# Variants of an antibody Fv against a Streptosporangiales anti-sigma factor antagonist

The target, an anti-sigma factor antagonist from Streptosporangiales: MYVQEVADLDVEVERGGPRARVHVIGELDKLTAPLLKESLTALFAEGRVDVVVDASLLDFCDSSGLWALVEHQRRVSAHAGSLTLVGVHGVLERVLEVTGLKAVFDGVVLA

The starting antibody Fv: VH: QVQLVQSGAEVKKPGASVKVSCKAFGYTFTDDSMHWVRQAPGQGLEWVGWIIPKSGDTNYAQKFQGRVTMTRDTSISTAYMELSRLRSDDTAVYYCARVRQSKDSKNIWGQGTMVTVSS VL: DIQMTQSPSSVSASVGDRVTIACRASESSDSFQNWYQQRPGKAPQLLIYAADFLHSGVPSRFSGSGSGTDFTLTINSLQPEDFATYYCQQIDINTGTFGGGTKLEIK

Co-folded model of the target and the binder:
């Protein structure tokens, strides 16, 4: 008997620029947020405190997903860093607007 | 300088409707969501719903679904909440609030509008 | 719908005391948790957003903590201006539910 588990989130990191670029692809929720947190924590441990999160291919985001981003913004901000969201659309855009958390980030660029 | 100014107190009979206005000053009205919250005399806060002024999209607490309508006029930076089929237990102060979490600014609430529903 | 249970409903304390107010959600949720202060005759004011972030201009004697279903507001070294009613709120795209409130009274 085989059990198949497919991750609903893929996190791809580009380290080659002045800011690390983190692509979040698929669904960011309570079950998948740990994958994002792990990647963001690794960047922080490397001293990369200027981060761009690219949500262009994010199909779904709930409050758990947004919380992971807010927590990391607090972390990098405490170390004179930044966290910018780009490619923001869909449910992430709506959650940001209704919670009023857009202004927490160092920039929010819509798709 | 950022300010929300609400319309004046209203006295209504059961079965009537009331429309409360909330005019924004000192910020770009379409940048932030607007929430409506009410407070019955001596009672706690009760969320009524939100509107996104840019799109006009709304969401209402289940308790108010079918009786509340939130609208806005972006040309005059004004949000509205209309509550129909009023009952005596709708007597409350109704607040509008700009929802913006920022290190550099405060959340802004209107001064409140007292709506009294009595026969 | 999520229910927010706040405890205690009232508390008496003296200036200089440490006070903790609890808020429990009926369901485990990662919705954002806010705390508000309301002085008599005034509109509410935001204190804490996203469970533990201090809003602009809020004194450091206020702190928030918690996750999941259990959240707390702590006031260290209570000041005369802190005697007010405090509300928790859970907010996301589908809800903005408030707790029942905690009235903080001078002893």
């Amino acid at each position: 008997m085989y059990v198949q588990e497919v991750a609903d989130l893929d996190v791809e990191v580009e380290r080659g620029g002045p800011r690390a670029r983190v692509h979040v692809i698929g669904e960011l929720d309570k079950l998948t947020a740990p994958l994002l947190k792990e990647s963001l924590t690794a960047l922080f441990a490397e001293g990369r405190v200027d981060v761009v999160v690219d949500a262009s291919l994010l199909d779904f985001c709930d409050s758990s997903g947004l919380w992971a981003l807010v927590e990391h913004q607090r972390r990098v901000s405490a170390h004179a860093g930044s966290l910018t969201l780009v490619g923001v659309h869909g449910v992430l855009e709506r959650v940001l607007e209704v919670t009023g958390l857009k202004a927490v980030f160092d920039g929010v660029v819509l798709a | 300088q950022v300010q929300l100014v609400q319309s004046g107190a209203e006295v209504k009979k059961p079965g009537a409707s009331v429309k409360v206005s909330c005019k924004a000053f000192g910020y770009t009205f379409t940048d932030d969501s607007m929430h409506w919250v009410r407070q019955a005399p001596g009672q706690g806060l009760e969320w009524v719903g939100w509107i996104i002024p840019k799109s006009g999209d709304t969401n209402y607490a289940q308790k108010f679904q079918g009786r509340v309508t939130m609208t806005r006029d972006t040309s005059i930076s004004t949000a509205y909440m209309e509550l129909s089929r009023l009952r005596s237990d709708d007597t409350a102060v109704y607040y509008c609030a700009r929802v913006r979490q920022s290190k550099d600014s405060k959340n802004i609430w209107g001064q409140g509008t007292m709506v009294t529903v009595s026969s | 719908d999520i229910q927010m249970t706040q405890s205690p409903s009232s508390v008496s304390a003296s200036v200089g005391d440490r006070v903790t107010i609890a808020c429990r959600a009926s369901e485990s949720s990662d919705s954002f948790q806010n705390w508000y202060q309301q002085r008599p005759g005034k509109a509410p004011q935001l204190l804490i957003y996203a469970a533990d972030f201090l809003h602009s201009g809020v004194p450091s004697r206020f702190s928030g903590s918690g996750s999941g279903t259990d959240f707390t507001l702590t006031i260290n070294s209570l000041q005369p201006e802190d005697f007010a009613t405090y509300y928790c709120q859970q907010i996301d795209i589908n809800t903005g539910t408030f707790g029942g409130g905690t009235k903080l009274e001078i002893k």

Residues are numbered sequentially along each chain, not by an antibody scheme. Antibody residues are marked VH or VL, and unmarked residues belong to the target.

The site spans two helical stretches and an adjoining loop. The first stretch presents Leu66, Trp67 and Val70 to VL, with Ser63 and Ser64 at one edge and Arg74 at the other. The second presents Arg94, Glu97, Val98 and Thr99, mainly to VH, before the chain turns at Gly100 and runs on through Leu101 to Asp106.

Every structure and effect on binding described here comes from computation rather than experiment. Each design is compared with the template, the best variant up to that point, which is initially the starting Fv.

## 1. VH S33H and VH K103Q

Together, S33H in CDR-H1 and K103Q in CDR-H3 are predicted to be very harmful. In the template, VH Ser33 hydrogen-bonds to the backbone of Glu97, while VH Lys103 only grazes Ser77. The edited Fv cannot be placed reliably, so its contacts are unknown. Histidine may be too large to sit so near the target backbone, although the two effects cannot be separated.

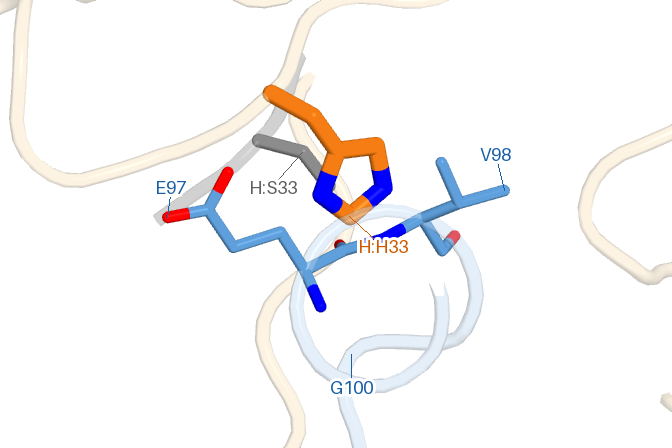
VH S33H beside Glu97, Val98 and Gly100, with the old side chain in gray, the new one in orange and target residues in blue. Here and below, any dashes link polar atoms that lie close in one sampled model; the description keeps to bonds found in a majority of the models.

## 2. VL D30E and VL F53S

With D30E in CDR-L1 and F53S in CDR-L2, predicted affinity is about the same, and the template stays. VL Glu30 keeps the hydrogen bond and packing that aspartate makes with Ser64. VL Ser53 exchanges aromatic packing against Val70 and Arg74 for a hydrogen bond to Arg74. Elsewhere, VH Lys54 gains a salt bridge to Glu93 and VH Ile52 loses contact with Glu97, so gains and losses may cancel.

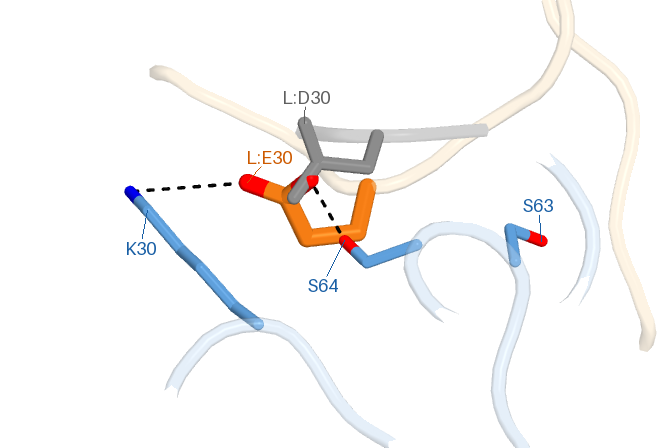
VL D30E with Lys30, Ser63 and Ser64 of the target.

## 3. VL S31G and VL G96S

S31G in CDR-L1 and G96S in CDR-L3 are predicted to be harmless but of no benefit, and are not kept. VL Ser31 brushes Ser63, and glycine there brushes both Ser63 and Trp67. VL position 96 makes no lasting target contact with either residue. Neither side chain appears to contribute much.

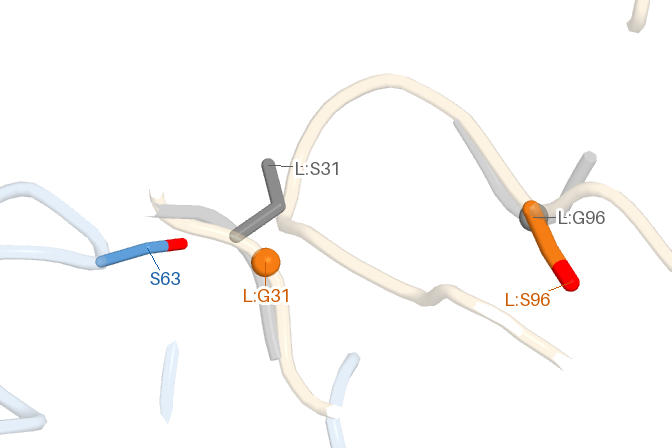
VL S31G and VL G96S, shown with Ser63.

## 4. VH R100N

The predicted effect of R100N in CDR-H3 is neutral, leaving the template unchanged. VH Arg100 rests against Ala103, whereas the shorter asparagine only skims Gly100 and Ala103. The arginine's packing therefore seems to be worth little.

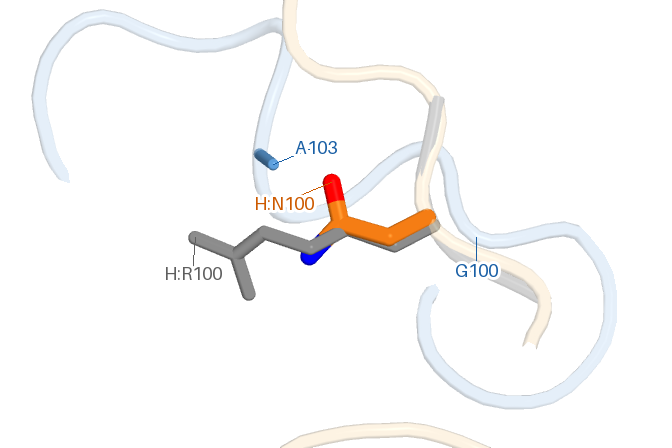
VH R100N near Gly100 and Ala103.

## 5. VL F32M

F32M in CDR-L1 performs about as well as the template in silico and is not adopted. VL Phe32 lies against Ser63, Leu66, Trp67, Val70, Thr99 and Leu101. Methionine gives up Ser63 and Val70 but holds the rest, suggesting that a flexible hydrophobic side chain can replace the ring on this largely nonpolar patch.

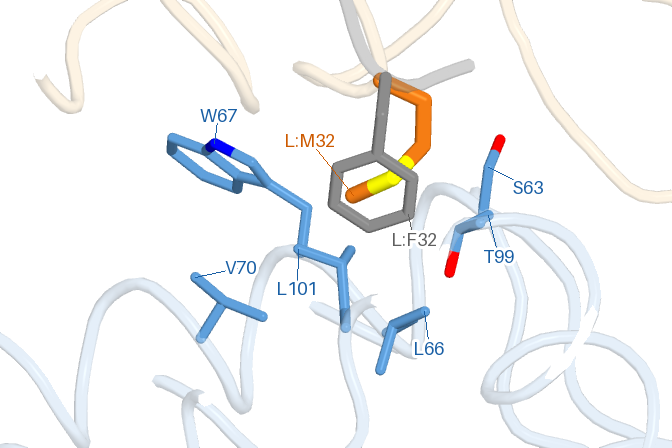
VL F32M among Ser63, Leu66, Trp67, Val70, Thr99 and Leu101.

## 6. VH D31Q

D31Q in CDR-H1 is expected neither to help nor to hurt, so the template stands. VH position 31 hydrogen-bonds to Lys102 through its backbone both before and after, which probably explains why the side chain matters little. VL Ile93 picks up Val95, while VH Ile52 loses Glu97.

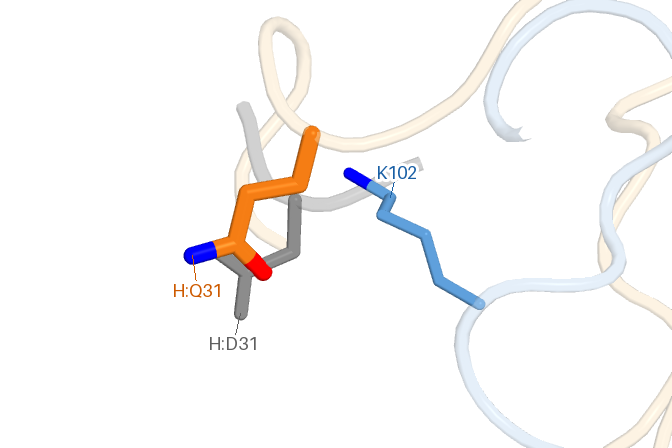
VH D31Q next to Lys102.

## 7. VH S33I and VL F53Y

Predicted affinity is much lower with S33I in CDR-H1 and F53Y in CDR-L2. No dependable model of the complex results, so it is unclear whether VL Tyr53 keeps the phenylalanine's contacts with Val70 and Arg74. The isoleucine side chain cannot reproduce the hydrogen bond from VH Ser33 to Glu97. Alongside design 1, this points to a need for a small polar residue there, though neither design isolates that edit.

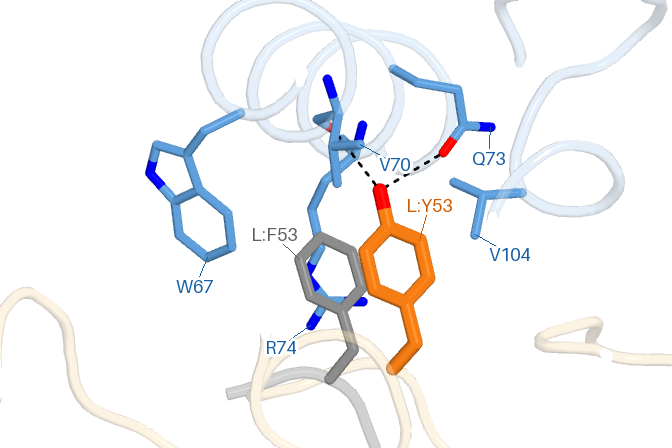
VL F53Y with Trp67, Val70, Gln73, Arg74 and Val104.

## 8. VH H35W and VL I93L

The pair H35W in CDR-H1 and I93L in CDR-L3 is expected to help, and this design becomes the template. VH Trp35 preserves the histidine's hydrogen bond to the Val98 backbone, offering a ring NH on a larger side chain. VL Leu93 retains Arg94 and Val98 and also reaches Val95.

Nearby contacts shift as well. VH Ile52 moves from Glu97 to Arg94, and VH Gln101 packs against Glu97 and bonds to its backbone. The bonds from VH Gln101 to Gly100 and from VH Asp31 to Lys102 disappear. A closer fit around this helix may explain the gain, but neither edit can be credited alone.

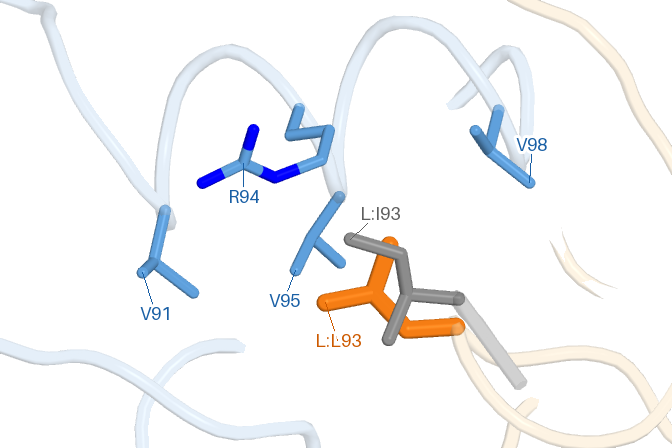
VL I93L beside Val91, Arg94, Val95 and Val98.

## 9. VL Y49W

The framework edit Y49W underperforms by a wide margin in silico. In the current template, VL Tyr49 lies against Ala103 and Val104. Tryptophan meets Leu101 and Val104 instead, and a salt bridge between VH Lys103 and Asp106 is lost. The larger ring plausibly disturbs the fit of CDR-H3 against this end of the site.

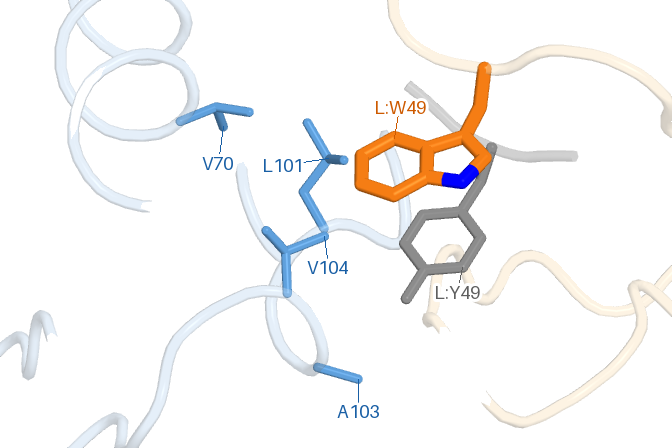
VL Y49W with Val70, Leu101, Ala103 and Val104.

## 10. VH D57Y and VL A50M

For D57Y in CDR-H2 with A50M in CDR-L2, the predicted effect is strongly negative. VH Tyr57 forfeits the aspartate's salt bridge to Arg94 and finds no stable replacement. VL Ala50 has a backbone hydrogen bond to Arg74, whereas methionine packs against Trp67, Val70 and Leu101.

Several VH contacts revert to their starting arrangement, with VH Gln101 bonding to the backbone of Thr99 instead of Glu97. The cause could be the VH edit, a methionine bulky enough to shift the Fv, or both.

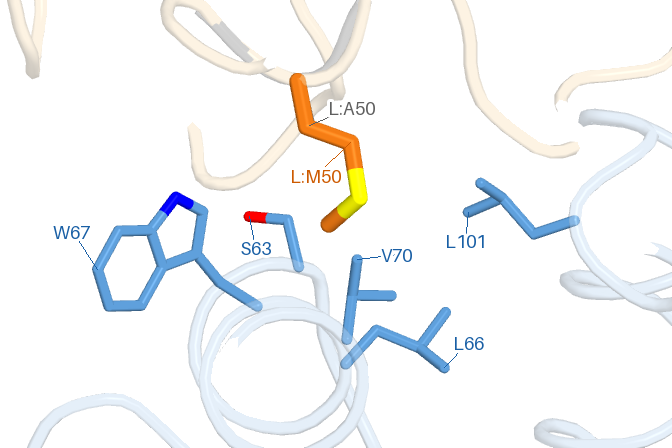
VL A50M near Trp67, Val70 and Leu101, with the old Fv superimposed on the new pose.

## 11. VH I52N and VL F32Q

Combining I52N in CDR-H2 with F32Q in CDR-L1 is expected to hurt severely. VH Ile52 contacts Arg94 and Val98 in the template, and VL Phe32 covers the patch around Leu66, Trp67 and Leu101. The new complex is too uncertain to interpret. Both edits put polar amides against nonpolar surface, where burial is likely to be costly, but their separate shares are unknown.

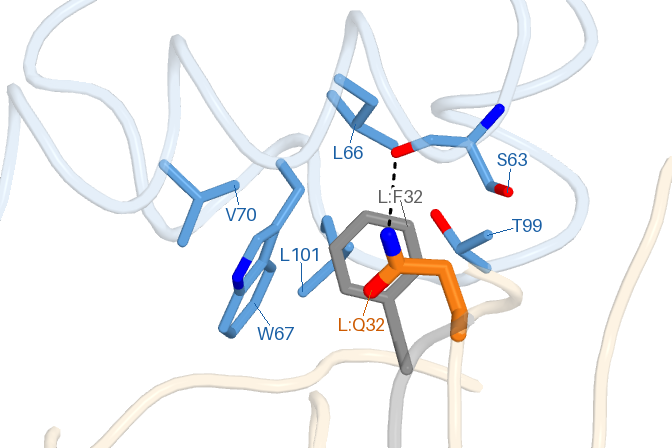
VL F32Q with Leu66, Trp67, Val70 and Leu101.

## 12. VL A51V

A51V in CDR-L2 is predicted to be helpful and joins the template. VL Ala51 hardly reaches Arg74, while valine packs against Trp67. VL Asp30 also gains contact with Ser63 and a backbone hydrogen bond to Trp67. This single edit suggests that a modest increase in hydrophobic bulk seats the VL loops better around the target's indole ring.

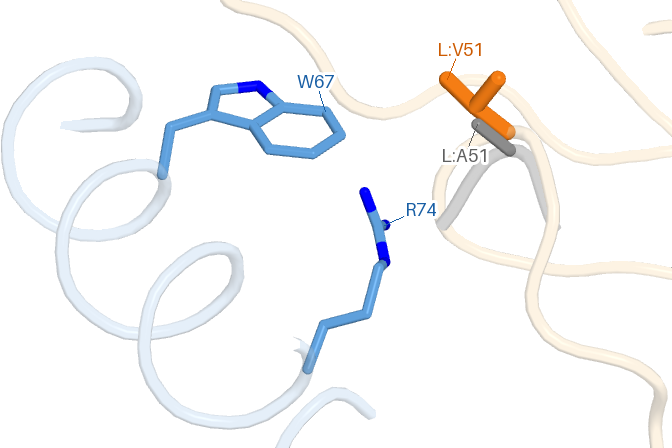
VL A51V beside Trp67 and Arg74.

## 13. VH S102Y and VL A50M

S102Y in CDR-H3 and A50M in CDR-L2 give a far lower predicted affinity. Both turn glancing contacts into packing: VH Tyr102 against Ala103 and Val104, and VL Met50 against Trp67, Val70 and Leu101. However, VH Ser33 loses Val98, VH Ile52 loses Arg94, and VH Gln101 trades its bond to Glu97 for bonds to the Thr99 and Gly100 backbone. The resemblance to design 10 suggests that methionine displaces VH, although A50M is not tested alone.

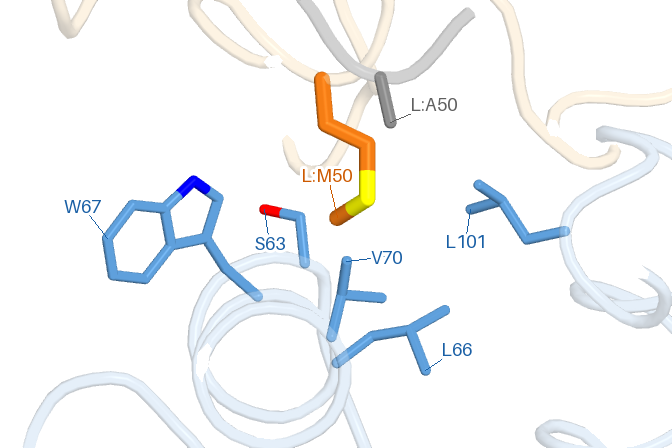
VL A50M among Ser63, Leu66, Trp67, Val70 and Leu101.

## 14. VH R100Q and VL D52Y

The design with R100Q in CDR-H3 and D52Y in CDR-L2 outperforms the template in silico and replaces it. Both outgoing residues make only marginal contact at this stage. VH Gln100 packs against Gly100 and hydrogen-bonds to its backbone, which the shorter asparagine in design 4 does not do. VL Tyr52 lies against Trp67 and Arg74, both good partners for an aromatic ring.

VH Lys103 leaves Ala103 to bond with the Val104 backbone and contact Asp106. VL Phe32 regains Val70, while VH Ile52 loses Arg94. Either edit, or both, may supply the improvement.

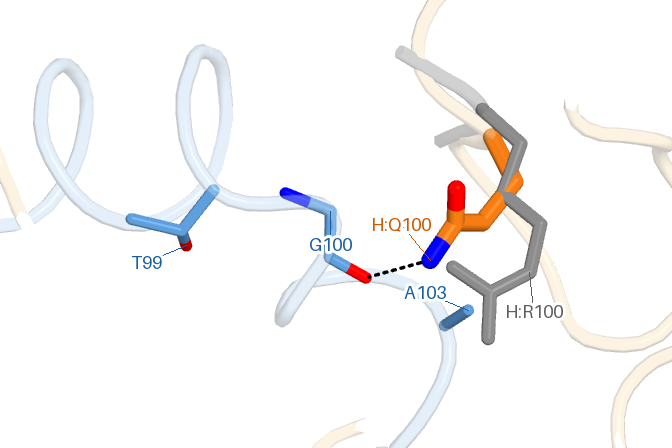
VH R100Q with Thr99, Gly100 and Ala103.

## 15. VH D57T

D57T in CDR-H2 leaves predicted affinity essentially unchanged and is not carried forward. Threonine loses the salt bridge to Arg94 and makes no persistent contact, and VL Phe32 slips off Val70. The salt bridge thus appears dispensable, and its loss alone is unlikely to explain design 10.

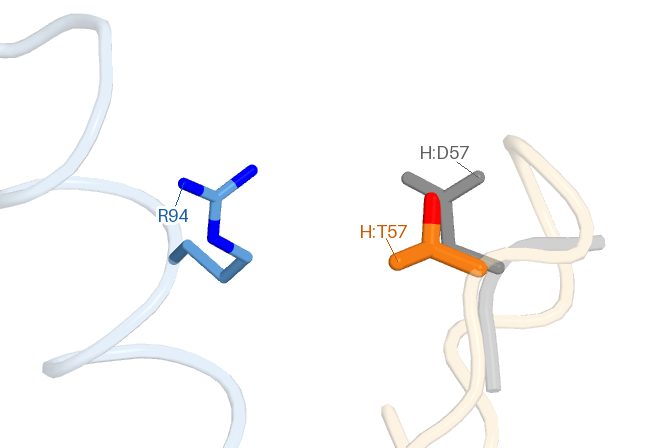
VH D57T near Arg94.

## The final template and what the predictions favor

Design 14 is the best overall: VH: QVQLVQSGAEVKKPGASVKVSCKAFGYTFTDDSMWWVRQAPGQGLEWVGWIIPKSGDTNYAQKFQGRVTMTRDTSISTAYMELSRLRSDDTAVYYCARVQQSKDSKNIWGQGTMVTVSS VL: DIQMTQSPSSVSASVGDRVTIACRASESSDSFQNWYQQRPGKAPQLLIYAVYFLHSGVPSRFSGSGSGTDFTLTINSLQPEDFATYYCQQIDLNTGTFGGGTKLEIK

It carries VH H35W and R100Q with VL A51V, D52Y and I93L. Its predicted affinity is much higher than that of the starting Fv, and its interface is modelled with confidence.

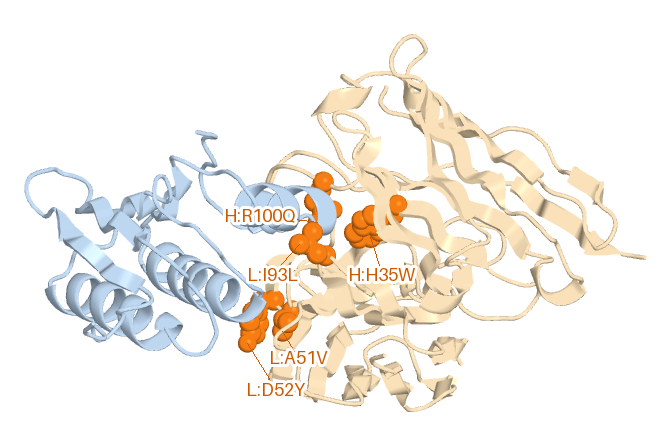
The final complex, with the target in pale blue, the Fv in pale orange and side chains that differ from the start as orange spheres.

Around Trp67, the predictions favor hydrophobic and aromatic cover: phenylalanine or methionine at VL 32, valine at VL 51 and, as part of a paired edit, tyrosine at VL 52. Val98 is likewise enclosed by nonpolar side chains, from VH Trp50, VH Ile52 and VL Leu93. Along the backbone from Glu97 to Gly100, the favored design supplies hydrogen-bond donors of suitable reach: serine at VH 33, tryptophan at VH 35, and glutamine at VH 100 and VH 101. The negative charges at VH 31 and VH 57 appear optional.

The predictions disfavor tryptophan in place of VL Tyr49. On the weaker evidence of paired edits, they also argue against bulk at VH 33 or VL 50, and against polar residues at VH 52 and VL 32. Added packing seems useful only when it leaves the VH hydrogen bonds to the Glu97 backbone in place.